Client: What is the target?

Consultant: A tetratricopeptide repeat-containing protein from Flavobacteriaceae, possibly a single domain of it.

Client: Here is its sequence: MNDIEGLFFEADKLLVDNKIIEGRDLLLEILMDYPDYGRAHNHLGWIYHYKLVDFVKAQKHYKLALKYEKNYYSTYTNYAYFLTDIKSYDAMLKFGEDTLKINGVDKGIIYNQMARAYELKFKLKEAYRYYKTAKMHSTAGNYIEEINASLQRIQGKMNFFQKISIIFK

And the starting 77-residue minibinder: MTFDEKREKIKKEYGKKAVALILQFDKEIDEAQENIKDQDELNKVAQEKYDEFDAKSNELEAEYEKQLKEVDEEEAS

In silico complex, binder last:
Amino acid sequence: MNDIEGLFFEADKLLVDNKIIEGRDLLLEILMDYPDYGRAHNHLGWIYHYKLVDFVKAQKHYKLALKYEKNYYSTYTNYAYFLTDIKSYDAMLKFGEDTLKINGVDKGIIYNQMARAYELKFKLKEAYRYYKTAKMHSTAGNYIEEINASLQRIQGKMNFFQKISIIFK
Amino acid sequence: MTFDEKREKIKKEYGKKAVALILQFDKEIDEAQENIKDQDELNKVAQEKYDEFDAKSNELEAEYEKQLKEVDEEEAS
């Protein structure tokens, strides 16, 4: 195991142990030697997104992660959740369209976040179709149950003519 | 100094400067969050600081790439 992978593993272990500041500081230390190590930026984005709750700093790091390491696929799903959390629904839809072209990404998560964006924009037919597509790309039972709940919620919001349109499509 | 040692020195200087830009941006955002109470004004200042950071980061990266290219050209000559 080379030095960078060992340090990154240690930083991840610190985050699992909820030693957030120590994990952040170690990730910054890694970047002093490897400034283009994109997965370190992804983890910094995650720290600011969920733990320190500073979305400006989170977005900076997620963008750097996407710039530097296009095949660290967790970044794409983390950024999709981030865009949803900051209510940037048009950006989520655009990001999703580009991201779905990438074979290694968890497309179930991307489709689901696009469906949520459509739902929150009141585009209920599109949301329904994207939730169904997300379900088709998902294998985890508890996640499929969450998608099913979303499908029920959407149908509860739809009027009669909208409901008919999704049966025949 | 070997060509590989020159490249390593250039990489370490780039990394040190890149982290310094990150920390300066973080400090400027902290200061803006402390001093600006209006959310719309804060969002505008944060975007301005990000644009400044992005420009400086791209400039630093371009200088780094130029320096590595100069070493590669020296080695090949």

What is the site like?

Consultant: It spans helices and loops, mixing nonpolar target residues such as L31, M32, P35, V56 and L64 with lysines K57, K60 and K67. Binder helices 1 and 2 face it. Every structure and binding effect here is computed rather than measured.

Client: Is the binder with I22->A and F53->L an upgrade or a downgrade?

Consultant: A predicted downgrade. In the parent, the best design so far, I22 packs against target H61, and F53 against target K60 and L64. The candidate has no reliable pose. Smaller side chains may leave gaps, but neither edit can be blamed alone.

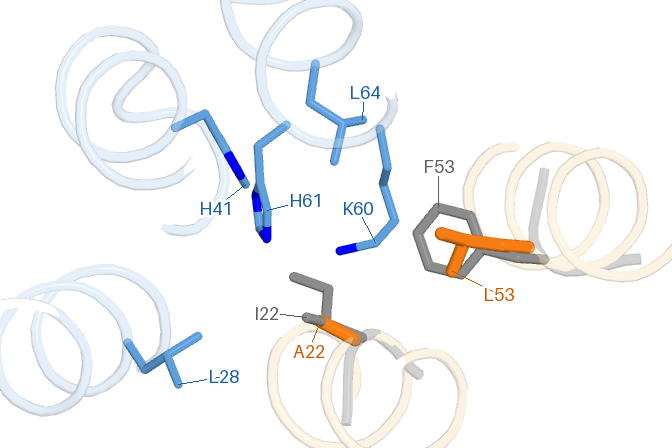
I22->A and F53->L overlaid on the parent's pose, with old side chains gray, new ones orange, and target H61, K60 and L64 blue. These views use one predicted model apiece and draw its polar contacts as dashes; the text goes by what most predictions agree on, which may be fewer bonds.

Client: How do K12->N and F25->Q change affinity?

Consultant: They probably lower it, and the model cannot place this candidate confidently. On helix 1, K12 forms a salt bridge with target D33, while F25 covers target V56 and K60. Neutral amides plausibly replace neither the charge nor the nonpolar ring.

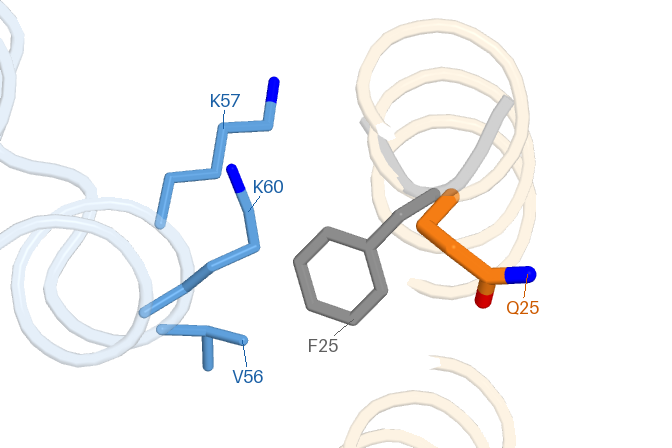
F25->Q overlaid on the parent's pose, near target V56, K57 and K60.

Client: Does binding go down with I22->V alone?

Consultant: Yes, it is predicted to, and the pose is uncertain. Valine is just one carbon smaller, suggesting that isoleucine's full reach toward target H61 matters.

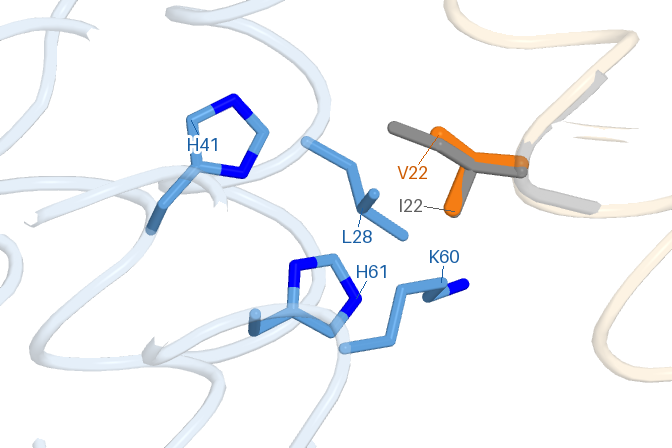
I22->V near target L28, H41 and H61.

Client: Is E61->V an upgrade or a downgrade?

Consultant: A computed downgrade, with no dependable pose. E61 on helix 2 pairs with target K67, and uncharged valine cannot supply that salt bridge.

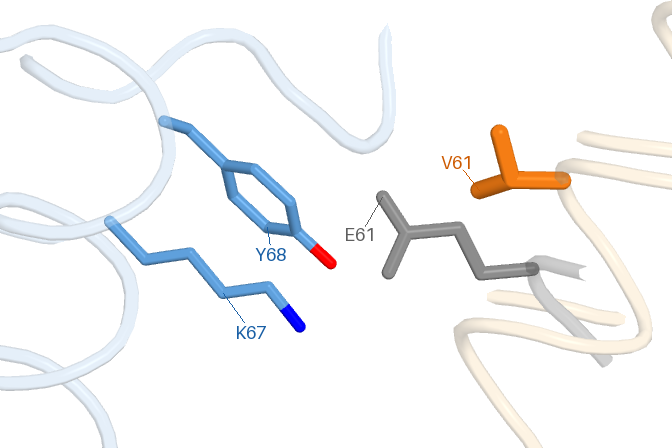
E61->V near target K67 and Y68.

Client: What do Y14->F and G15->L do to affinity?

Consultant: They probably lower it. On helix 1, Y14 rests on target P35 and hydrogen-bonds to target Y68, while G15 grazes target L31, M32 and P35. No convincing pose emerges, so the missing hydroxyl, crowding by leucine, or both could be responsible.

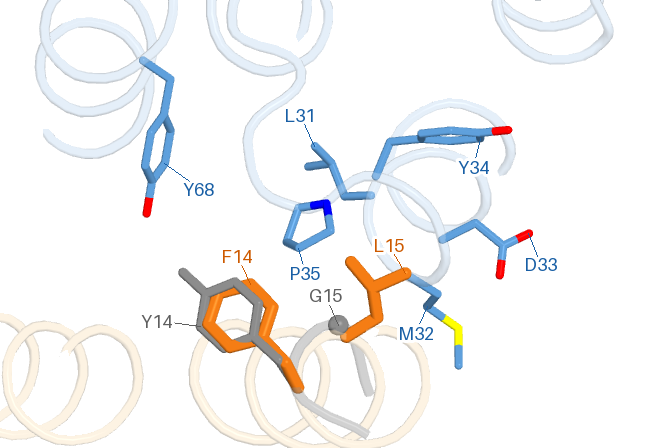
Y14->F and G15->L overlaid on the parent's pose, near target M32, P35 and Y68.

Client: Does binding fall with Y14->E and D30->S?

Consultant: Yes, in the prediction, and the placement is unresolved. Glutamate lacks the ring that meets target P35. Serine removes a negative charge near target D54, but also the partner for target K57. Their effects cannot be separated.

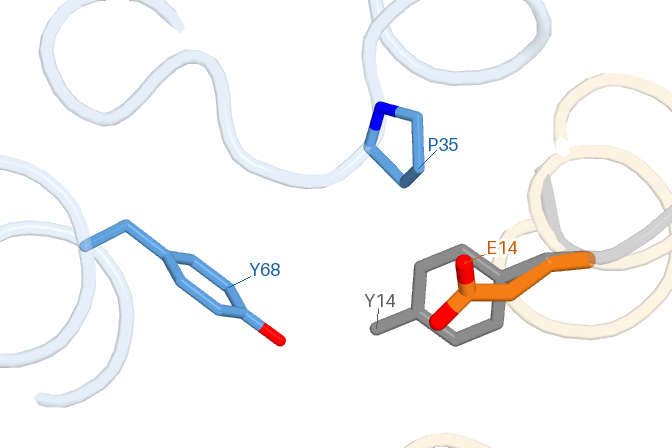
Y14->E overlaid on the parent's pose, near target P35 and Y68.

Client: Upgrade or downgrade for A46->L?

Consultant: A predicted upgrade. This helix 2 position packs against target V56 both before and after, and the larger leucine may cover that nonpolar surface better. The candidate becomes the parent.

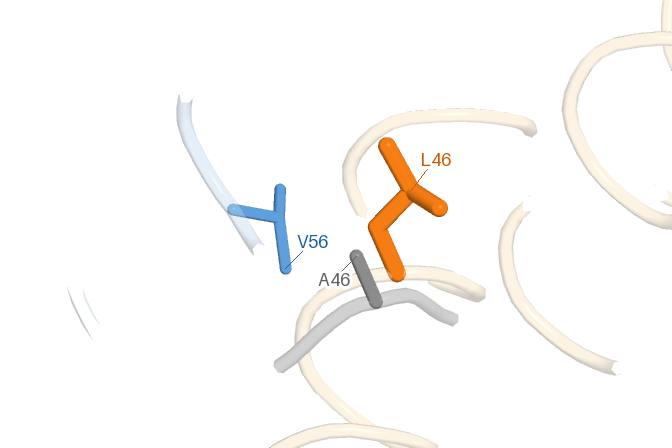
A46->L beside target V56.

Client: How does Y50->F affect affinity?

Consultant: It probably leaves it unchanged. On helix 2, tyrosine lies against target K60. Phenylalanine also reaches target Q59 and K63, but binder L46 loses its packing on target V56. The hydroxyl seems dispensable, though the parent keeps Y50.

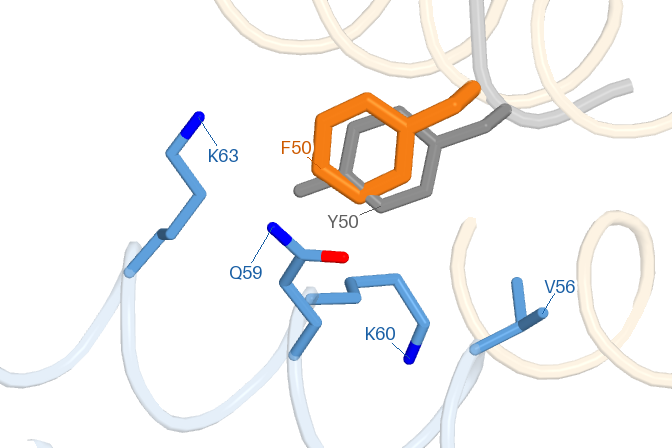
Y50->F near target Q59, K60 and K63.

Client: Does S57->D reduce binding?

Consultant: No, predicted binding rises instead. This helix 2 serine has no lasting target contact, whereas aspartate forms a salt bridge with target K67. That apparently outweighs L46 slipping off target V56, and the edit is carried forward.

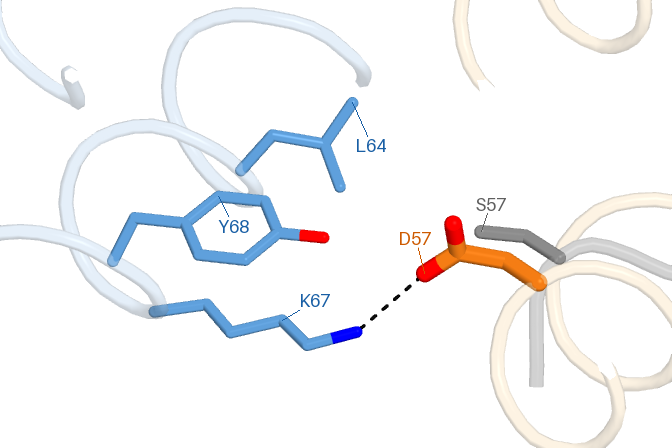
S57->D near target K67 and Y68.

Client: Is I29->H an upgrade or a downgrade?

Consultant: A large predicted downgrade, without a trustworthy pose. I29 on helix 1 packs against target V56 and K57. A polar ring probably fits poorly against valine and the lysine's hydrocarbon stem.

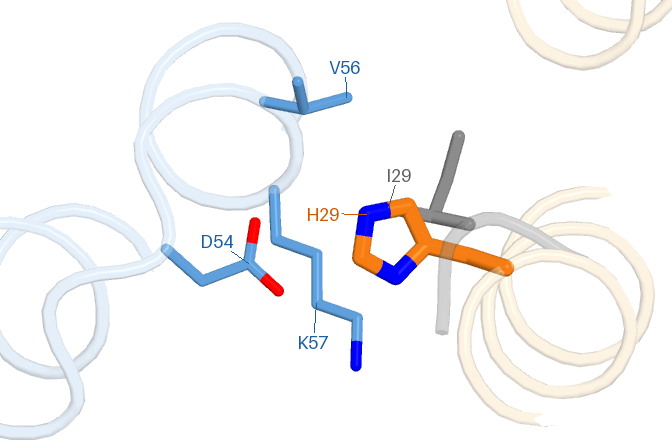
I29->H near target D54, V56 and K57.

Client: How do A18->L and N58->D change affinity?

Consultant: They probably raise it. On helix 1, A18 makes no steady contact, but leucine reaches target P35 and Y68. Position 58 on helix 2 only brushes target K67 with either side chain, and binder K12 gains packing on target D33. The added nonpolar contact is a plausible cause, though it is not isolated. Both edits join the parent.

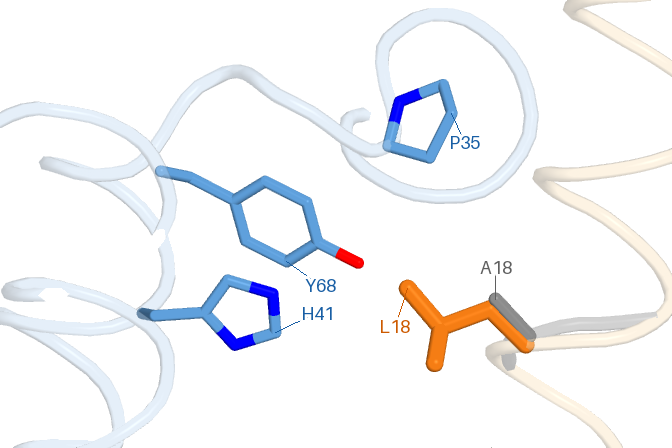
A18->L near target P35, H41 and Y68.

Client: Does binding drop with L18->F and I29->F?

Consultant: Yes, it is expected to. F18 keeps target P35 but trades Y68 for H41 and L64, while F29 keeps target V56 and loses K57. Binder K12 exchanges packing for a salt bridge with target D33, K11 loses its bridge to target D36, and F25 leaves target V56. The bulkier rings may unsettle the fit.

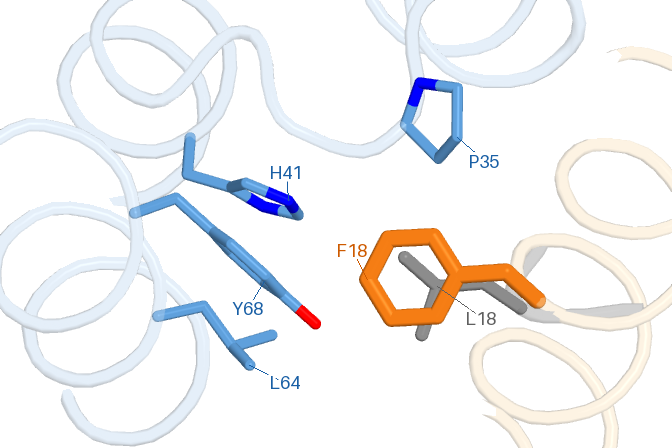
L18->F near target P35, H41, L64 and Y68.

Client: Are Y14->P and F53->W an upgrade or a downgrade?

Consultant: A large downgrade in the model. W53 still meets target K60 and L64, but P14 holds neither target P35 nor Y68. Binder K11 and K12 also lose packing on target P35 and D33. Proline can disrupt a helix, making it the likelier cause, though tryptophan may contribute.

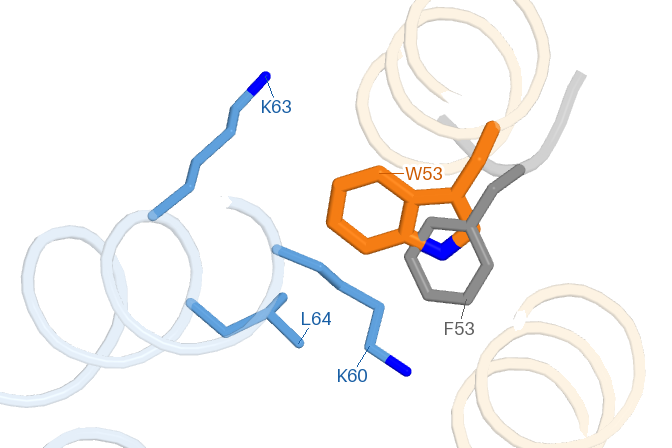
F53->W near target K60, K63 and L64.

Client: What happens to affinity with E13->D and D57->N?

Consultant: It probably rises. Position 13 on helix 1 has no stable target contact either way. Position 57 swaps its salt bridge with target K67 for a hydrogen bond to target Y68. Binder E61 now also packs against and hydrogen-bonds to that tyrosine, while K11 loses its bridge to target D36. Engaging Y68 may explain the gain, but neither edit is tested alone. Both are kept.

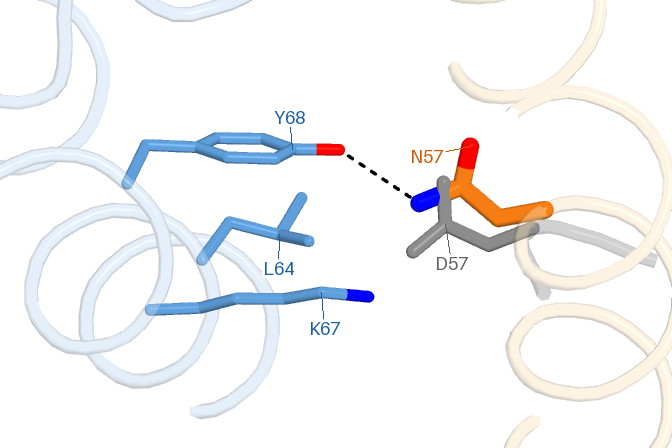
D57->N near target K67 and Y68.

Client: Does Q33->N weaken binding?

Consultant: No, it strengthens predicted binding. Either amide on helix 1 merely skims target D54, so the direct contact explains little. The benefit may be indirect, since binder F25 gains packing on target K57 and L46 returns to target V56. This is the new parent.

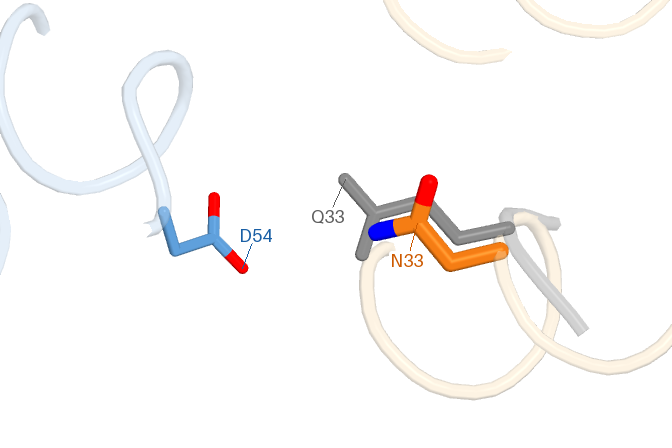
Q33->N near target D54.

Client: Is V19->N an upgrade or a downgrade?

Consultant: A large computed downgrade. On helix 1, valine sits against target L31 and M32, while asparagine retains only M32. Binder K12 loses packing on target D33, and N57's hydrogen bond and E61's packing with target Y68 disappear. A polar amide on this hydrophobic patch seems to disturb even distant contacts.

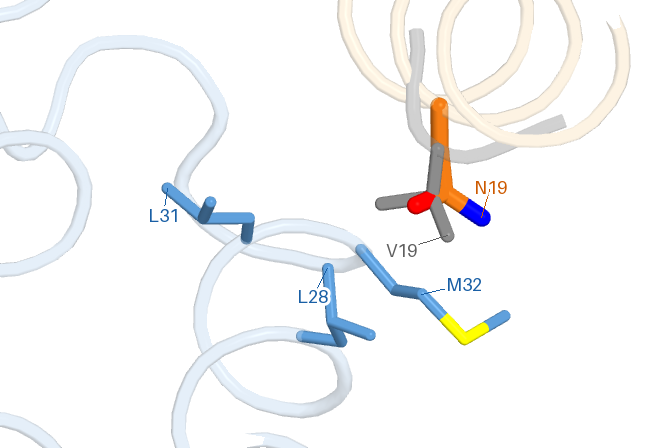
V19->N near target L28, L31 and M32.

Client: How does K12->R change affinity?

Consultant: It probably leaves it level. Both side chains are long and positive, and both lie against target D33. The parent keeps lysine.

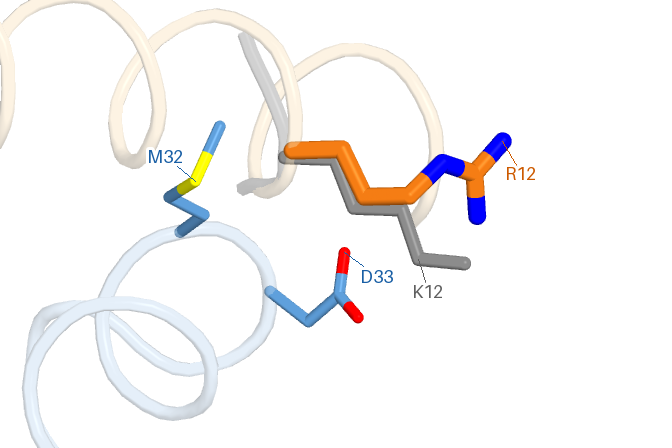
K12->R near target M32 and D33.

Client: Which design is best overall?

Consultant: The one carrying E13->D, A18->L, Q33->N, A46->L, S57->N and N58->D. Its predicted binding is far better than the start's, and its interface is modelled confidently.

Its sequence is: MTFDEKREKIKKDYGKKLVALILQFDKEIDEANENIKDQDELNKVLQEKYDEFDAKNDELEAEYEKQLKEVDEEEAS

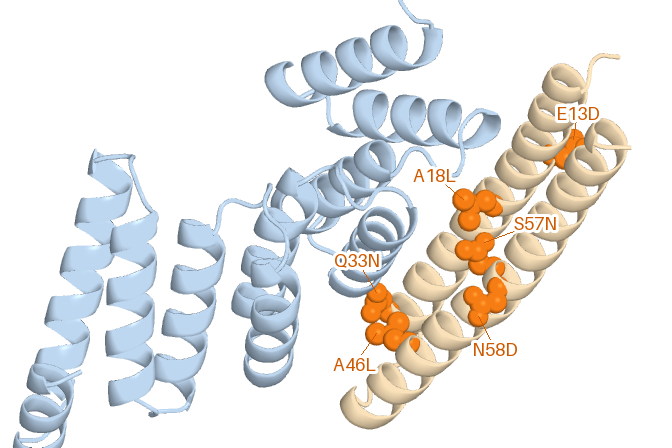
The final complex, with the target pale blue, the binder pale orange, and side chains that differ from the start as orange spheres.

Client: What does this target want from a binder?

Consultant: The predictions favor closely fitted nonpolar side chains: V19 against target L31 and M32, I22 against target H61, and I29 and L46 against target V56. They also support L18 at target P35, and keeping the rings of Y14, F25 and F53, although that evidence comes from paired edits. Position 50 accepts tyrosine or phenylalanine, and position 12 lysine or arginine.

Around that packing, the favored design sets acids against lysines: binder D30 with target K57, binder D54 with target K60, and binder D58 and E61 with target K67. Binder Y14, N57 and E61 hydrogen-bond to target Y68.

The predictions argue against asparagine at 19, histidine at 29, shortening I22 and replacing E61 with valine. Phenylalanines at both 18 and 29 are also disfavored, as is proline at 14 combined with tryptophan at 53.